# Interface swaps in an antibody Fv against a carrier domain-containing protein

The target was a carrier domain-containing protein from Hyphomicrobiales.

Target sequence: MQQAEVQQAGASTGAAVEAGVADVVRRIAAQHDVRTEIGPNDSLVDCGMTSMAMVDLMLAIEAAFDVTIPQRELTPTNFQSIASLSALVARL

Starting Fv, numbered sequentially along each chain: VH: QVQLVQSGAEVKKPGSSVKVSCKASGGTPSNYLDSWVRQAPGQGLEWMGGIIAKRGRINYAQKFQGRVTITADESTSTAYMELSSLRSEDTAVYYCARLVMRGKDGDYIWGQGTMVTVSS VL: DIQMTQSPSTLSASVGDRVTITCRASRDSWGIFAWYQQKPGKAPKLLIYLDNKLQSGVPSRFSGSGSGTEFTLTISSLQPDDFATYYCQQFDMGLPWTFGGGTKVEIK

Predicted complex (target, then binder):
Amino acid sequence: MQQAEVQQAGASTGAAVEAGVADVVRRIAAQHDVRTEIGPNDSLVDCGMTSMAMVDLMLAIEAAFDVTIPQRELTPTNFQSIASLSALVARL
Amino acid sequence: QVQLVQSGAEVKKPGSSVKVSCKASGGTPSNYLDSWVRQAPGQGLEWMGGIIAKRGRINYAQKFQGRVTITADESTSTAYMELSSLRSEDTAVYYCARLVMRGKDGDYIWGQGTMVTVSS
Amino acid sequence: DIQMTQSPSTLSASVGDRVTITCRASRDSWGIFAWYQQKPGKAPKLLIYLDNKLQSGVPSRFSGSGSGTEFTLTISSLQPDDFATYYCQQFDMGLPWTFGGGTKVEIK
């Protein structure tokens, strides 16, 4: 009960959103044999994330945060890094 | 293994519609997308639209927006593409294609094609 | 919307030649390319995916390379079975798909 309330309050903050996005990115990276040591500003493409990994990532982010990402927001800029993706999630 | 089998060739009059089916064998994977691609005689490949199955995200090429409808029937493992208001320049082979996503790898599967001829 | 410019549109080569086909995207993107071979009356056959990965069953004389907006398909030593038309494809986030205009390889 307190853990669920803390997580919900933390999910609305920038640090909690970034931690959640990083967890999703790390999970998808592992599924695609990409290293999981990924910093917030690291380029996901340079880390080895492919278009197939980006599709999986988009779907996983939508599920994890219960959001629908508008088609116009599915851009290389928004999906460049954990930080940019977190900013996108925060404004949905 | 997995095959995409399309419906047979069709001859259509201008102004009518065509609905091409694409049946998948070998079960329904959980993570895939389907695309429809056409090829006019002597021409290149032209993407028409597609669907990412897991969340039902549909995207149509702007050229076909308003004339093309892509649907799926999971109970029969069959996808459909319907093109309306046909004209002679719609004469083409229509392909369904599937990308099955398996982590870092994928299976790209193409149907055999369906010839649609539009003539008066 | 990304446009793909594929060159050349036609090339003639002899068995044993090194053949190079180029695609250019109109802007930088994810850079995920695939290459297909198509023979008359047949559906396209995948050769290369994820820019440079060889599809299972495709001979090692086929290779893909490139980054950014320019990508190439190379056939290191052309064989009689390689007479076909080749298409590049780029896709970003799975959809939409964008194809190059094709390259017809004719055996001299």

All structures and binding outcomes came from computed predictions of the interface, not from measurement.

## CDR-H3, CDR-H2 and the light-chain loops

The binder was first altered by heavy-chain Lys104Pro, which loosened its predicted grip. This CDR-H3 lysine had formed a salt bridge with target Asp33 and lain against target His32, to which its backbone hydrogen-bonded. Proline lacks both the charge and the backbone NH, but the candidate could not be placed reliably, so the cause remained uncertain.

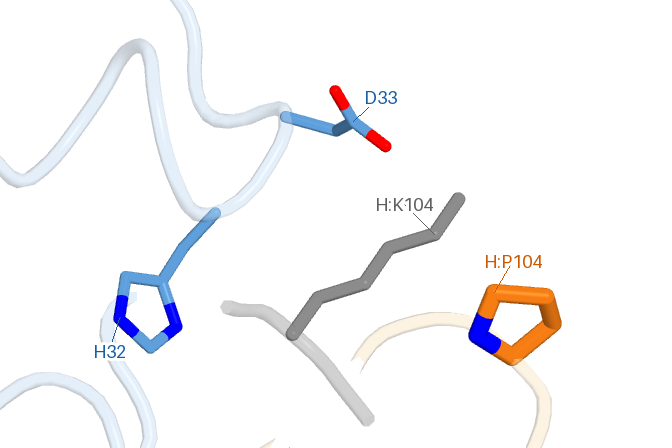
Heavy-chain Lys104Pro overlaid on the earlier pose, with the old side chain gray, the new one orange, and target His32 and Asp33 blue. Dashes in these pictures mark polar contacts in a single prediction; the discussion ignores those that don't recur across predictions.

Heavy-chain Arg57Leu + light-chain Leu95Ile, compared with the running best, gave far worse predicted binding. In CDR-H2, Arg57 had made a salt bridge to target Glu62 and hydrogen bonds to target Gln71 and the Ile69 backbone, which a leucine side chain cannot reproduce. In CDR-L3, Leu95 had only grazed target Gln71. No dependable pose emerged, and the swaps' effects could not be separated.

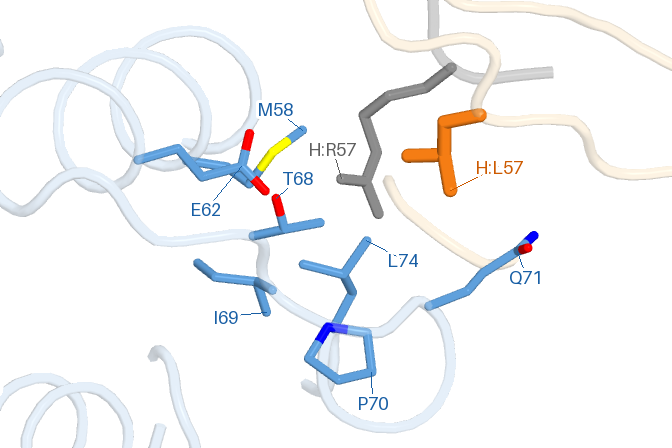
Heavy-chain Arg57Leu beside target Glu62, Ile69 and Gln71.

The candidate carrying heavy-chain Gly103Thr + light-chain Met93Val was expected to bind more loosely than the running best. The Gly103 backbone had hydrogen-bonded to target His32, while Met93 in CDR-L3 had rested on target Met54, Leu74 and Phe79. The shorter valine might have fallen short of this hydrophobic patch, although the modelled complex was too uncertain to show it.

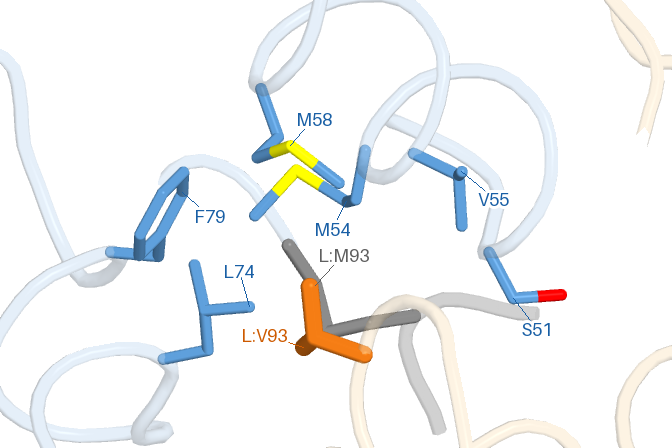
Light-chain Met93Val with target Met54, Leu74 and Phe79.

With heavy-chain Lys104Pro + light-chain Ile32Asp, the target was predicted to be held more tightly. In CDR-L1, Ile32 had merely leaned on target Ser51, whereas aspartate also hydrogen-bonded to its side chain and backbone. Pro104 sat against target His32 and Asp33, and contacts appeared from heavy-chain Asn31 to target Leu59 and from light-chain Trp30 to target Thr75. Because the proline alone had been unfavorable, the aspartate probably drove the gain. Both swaps were carried forward.

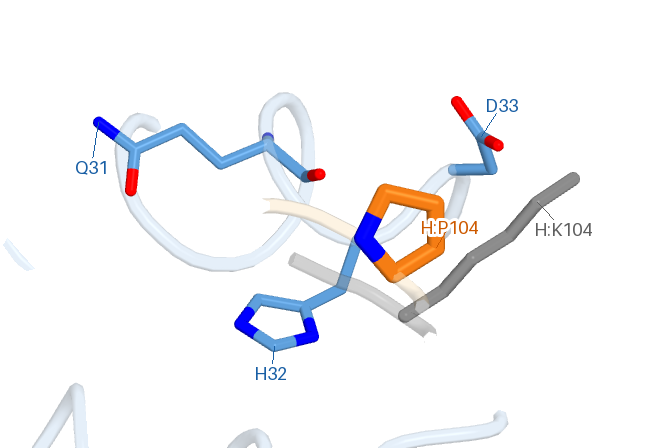
Heavy-chain Lys104Pro near target Gln31, His32 and Asp33.

Against the running best, heavy-chain Met101Leu + Arg102Gly was predicted to make a better binder. In CDR-H3, Met101 had contacted target Val55, and leucine reached target Met52 as well. Arg102 had lacked a stable partner, whereas the glycine backbone hydrogen-bonded to target Asp56, perhaps helped by its flexibility. Either swap could have contributed, and both were kept.

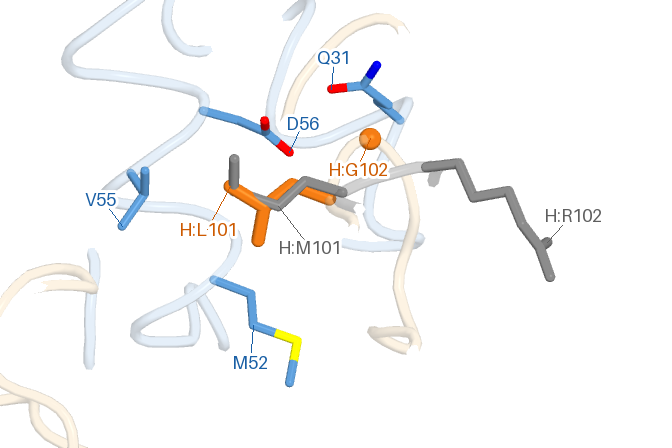
Heavy-chain Met101Leu + Arg102Gly with target Met52, Val55 and Asp56.

## CDR-L1, CDR-H1 and the CDR-H3 edge

Altering the binder by heavy-chain Pro104Ala + light-chain Trp30Leu loosened its computed grip. Proline had rested on target His32, but alanine only skimmed target Gln31, His32 and Asp33. In CDR-L1, leucine retained the tryptophan's contacts with target Thr75, Pro76 and Phe79 but lost Val45. Reduced packing at either site might have been responsible.

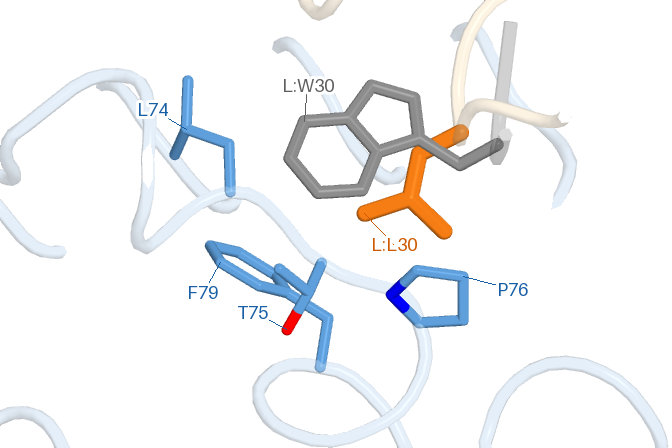
Light-chain Trp30Leu near target Thr75, Pro76 and Phe79, with the old binder overlaid on the new pose.

Heavy-chain Asn31Ser, set against the running best, came out worse in predicted binding. The CDR-H1 asparagine had hydrogen-bonded to target Asp56 and contacted target Leu59. Serine scarcely reached either, suggesting that polarity was insufficient without the length.

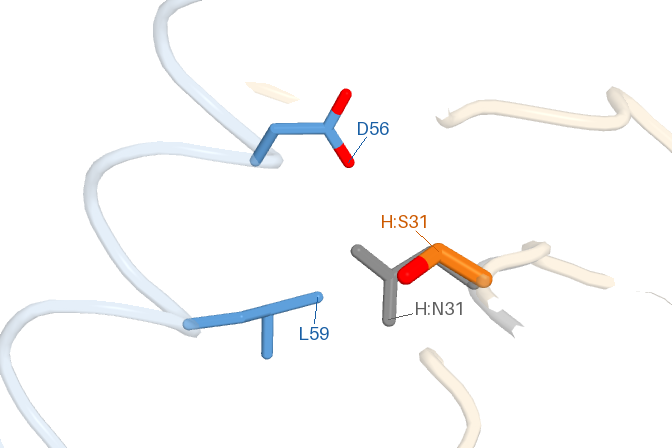
Heavy-chain Asn31Ser with target Asp56 and Leu59.

The light-chain Trp30Gln candidate was expected to bind more tightly than the running best. Tryptophan's packing against target Val45, Thr75, Pro76 and Phe79 gave way to a hydrogen bond from the glutamine backbone to target Ser51. Light-chain Asp32 also gained a hydrogen bond to the target Met52 backbone, and light-chain Phe91 met target Ser51 and Met52. Removing the bulky ring may have let the light chain settle onto this segment. The swap was retained.

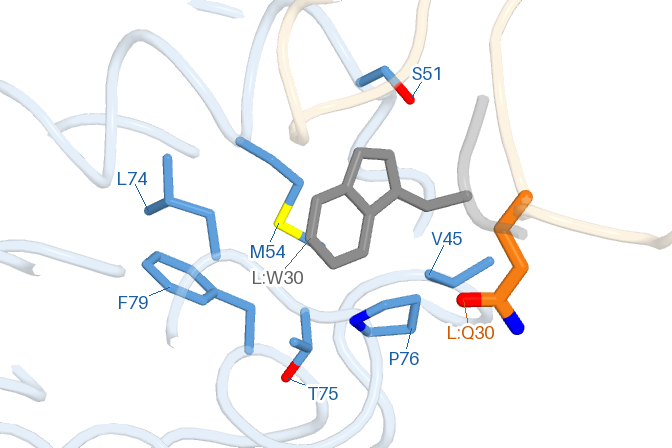
Light-chain Trp30Gln with target Val45, Ser51, Pro76 and Phe79.

## The polar contacts and the hydrophobic center

With heavy-chain Arg55Tyr + Tyr108Leu, the target was predicted to be held far more weakly. In CDR-H2, tyrosine preserved contact with target Leu59 but lost the arginine's salt bridge to target Glu62 and hydrogen bond to the Val67 backbone. In CDR-H3, Leu108 gave up the ring's contact with target Met52. Heavy-chain Asn31 and Arg57 also lost their hydrogen bonds to target Asp56 and Gln71, respectively, suggesting a wider disturbance.

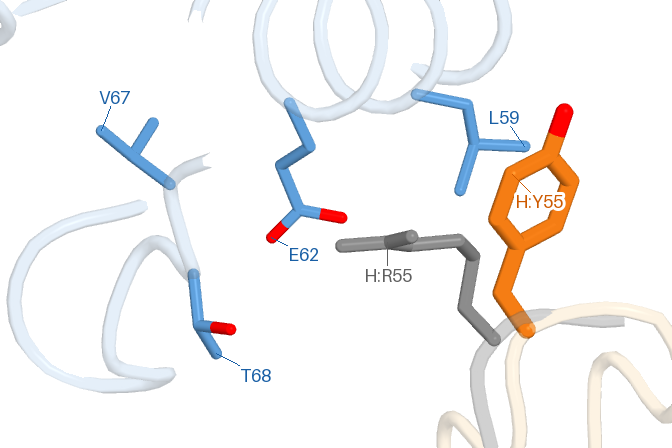
Heavy-chain Arg55Tyr beside target Leu59, Glu62 and Val67.

Against the running best, light-chain Leu95Pro was predicted to leave a much poorer binder. Leucine had by now come to lie against target Val55. Proline might have removed that packing or bent CDR-L3, but there was no trustworthy pose to distinguish these explanations.

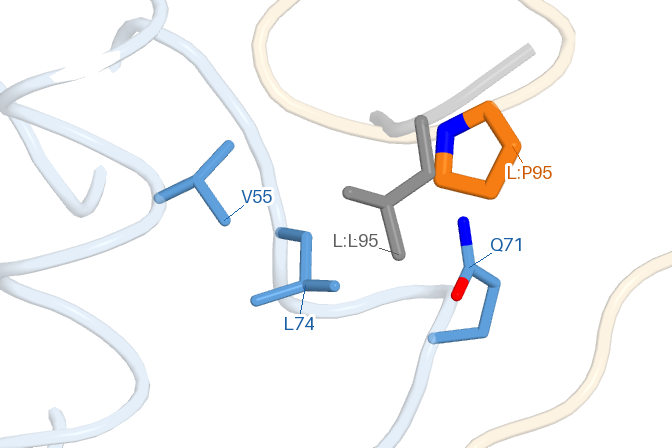
Light-chain Leu95Pro with target Val55, Gln71 and Leu74.

The binder was next altered by heavy-chain Asn31Ile + Arg57Met, and its modelled grip loosened greatly. Asn31 had bonded to target Asp56, and Arg57 to target Glu62, Ile69 and Gln71. Nonpolar side chains could not replace those bonds, a plausible cause, although the candidate's placement was unresolved.

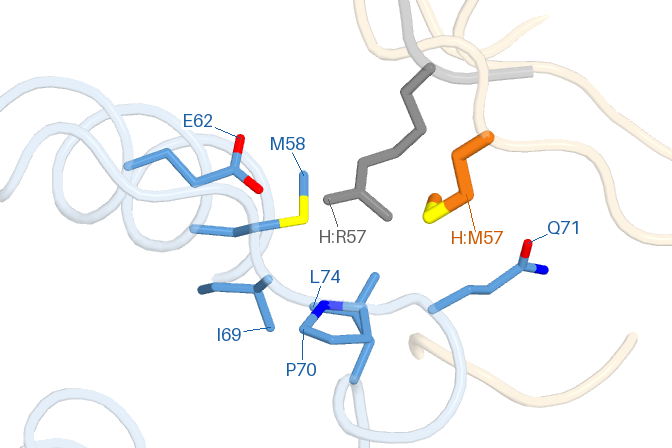
Heavy-chain Arg57Met near target Met58, Glu62, Ile69 and Gln71.

Heavy-chain Gly103Thr, compared with the running best, gave roughly equivalent predicted binding and was not adopted. The hydrogen bond to target His32 survived, presumably because it used the binder's backbone. This tolerance pointed to light-chain Met93Val as the liability in their earlier pairing, although the background had since changed.

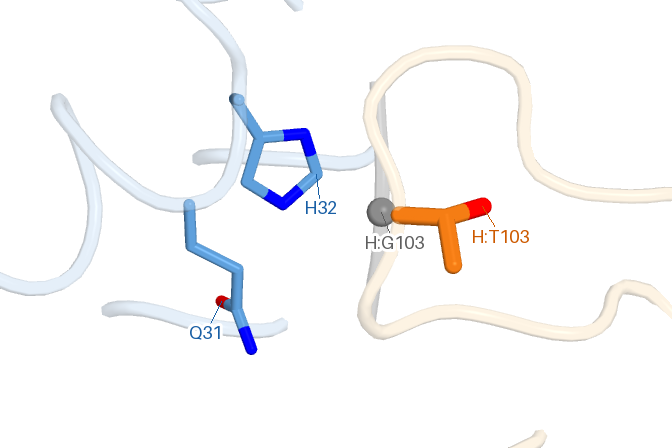
Heavy-chain Gly103Thr beside target Gln31 and His32.

The heavy-chain Asn31Ala candidate was expected to bind far more loosely than the running best. Alanine lacked the amide that had bonded to target Asp56, and it hardly reached that residue or target Leu59. Contacts also disappeared between heavy-chain Arg57 and target Gln71, heavy-chain Leu101 and target Met52, and light-chain Gln30 and target Ser51. The asparagine therefore seemed to help position the whole Fv.

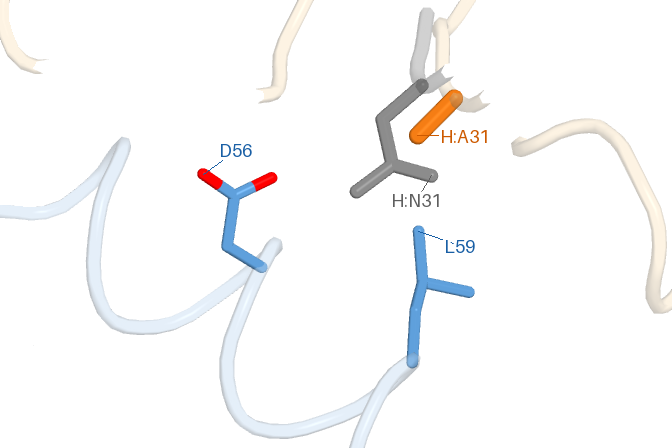
Heavy-chain Asn31Ala with target Asp56 and Leu59.

With heavy-chain Tyr108Ser + light-chain Leu50Ile, the predicted hold on the target was much weaker. Both original residues had bordered target Met52, and Leu50 in CDR-L2 had also touched target Thr50. Losing the ring or moving the leucine's branch point could have opened this enclosure, but no reliable complex was obtained.

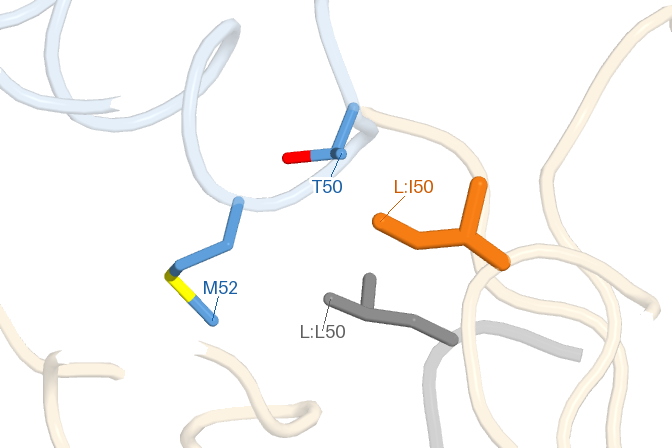
Light-chain Leu50Ile beside target Thr50 and Met52.

Against the running best, light-chain Met93Ile was predicted to yield a far poorer binder. Local contacts did not explain this, since isoleucine still touched target Met54, Leu74 and Phe79 and added Val55. Elsewhere, heavy-chain Asn31 lost its bond to target Asp56, while heavy-chain Leu101 lost its packing and light-chain Asp32 its hydrogen bond with target Met52. Branching near the backbone, shared with valine, may have shifted the binder.

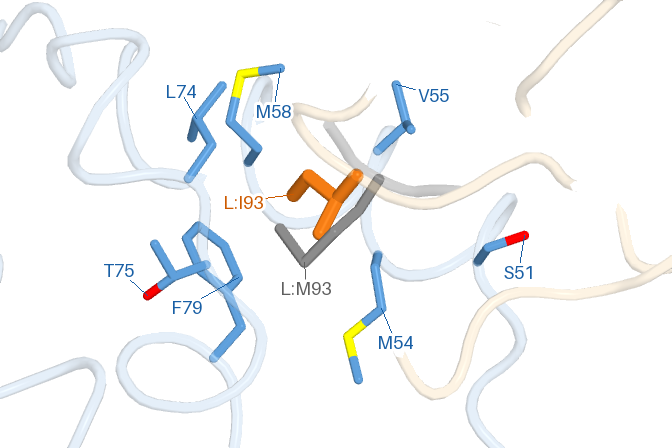
Light-chain Met93Ile with target Met54, Val55, Leu74 and Phe79.

## The whole interface

The overall best combined heavy-chain Met101Leu + Arg102Gly + Lys104Pro with light-chain Trp30Gln + Ile32Asp. Its interface was modelled with confidence, and its predicted binding was far better than that of the starting Fv.

Final sequence: VH: QVQLVQSGAEVKKPGSSVKVSCKASGGTPSNYLDSWVRQAPGQGLEWMGGIIAKRGRINYAQKFQGRVTITADESTSTAYMELSSLRSEDTAVYYCARLVLGGPDGDYIWGQGTMVTVSS VL: DIQMTQSPSTLSASVGDRVTITCRASRDSQGDFAWYQQKPGKAPKLLIYLDNKLQSGVPSRFSGSGSGTEFTLTISSLQPDDFATYYCQQFDMGLPWTFGGGTKVEIK

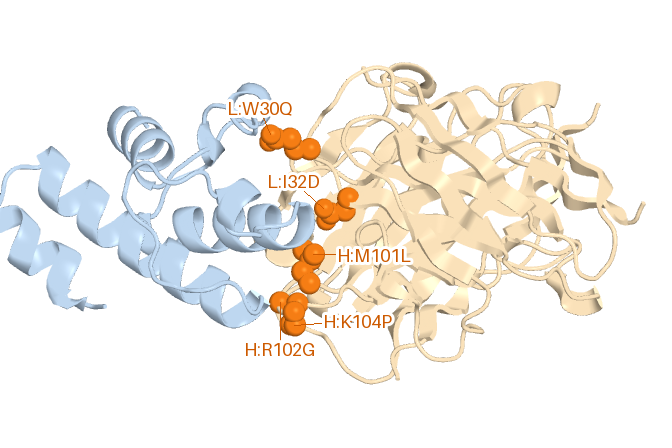
The final complex, with the target pale blue, the binder pale orange and the side chains that differ from the start as orange spheres.

The predictions favored a hydrophobic center flanked by polar anchors. Heavy-chain Leu99, Leu101 and Tyr108 and light-chain Leu50, Phe91 and Leu95 covered target Met52 and Val55, while unbranched light-chain Met93 suited target Met54, Leu74 and Phe79. The favored anchors were arginines at heavy-chain positions 55 and 57 for target Glu62, an asparagine at heavy-chain 31 for target Asp56, and an aspartate at light-chain 32 for target Ser51 and Met52. Glutamine was preferred to tryptophan at light-chain 30, and heavy-chain positions 102 and 103 bonded through their backbones.

The predictions disfavored shortening heavy-chain Asn31, β-branching at light-chain 93, proline at light-chain 95, and heavy-chain Lys104Pro on its own. Replacing the CDR-H2 arginines or shrinking heavy-chain Tyr108 also appeared best avoided, although that evidence came only from paired swaps.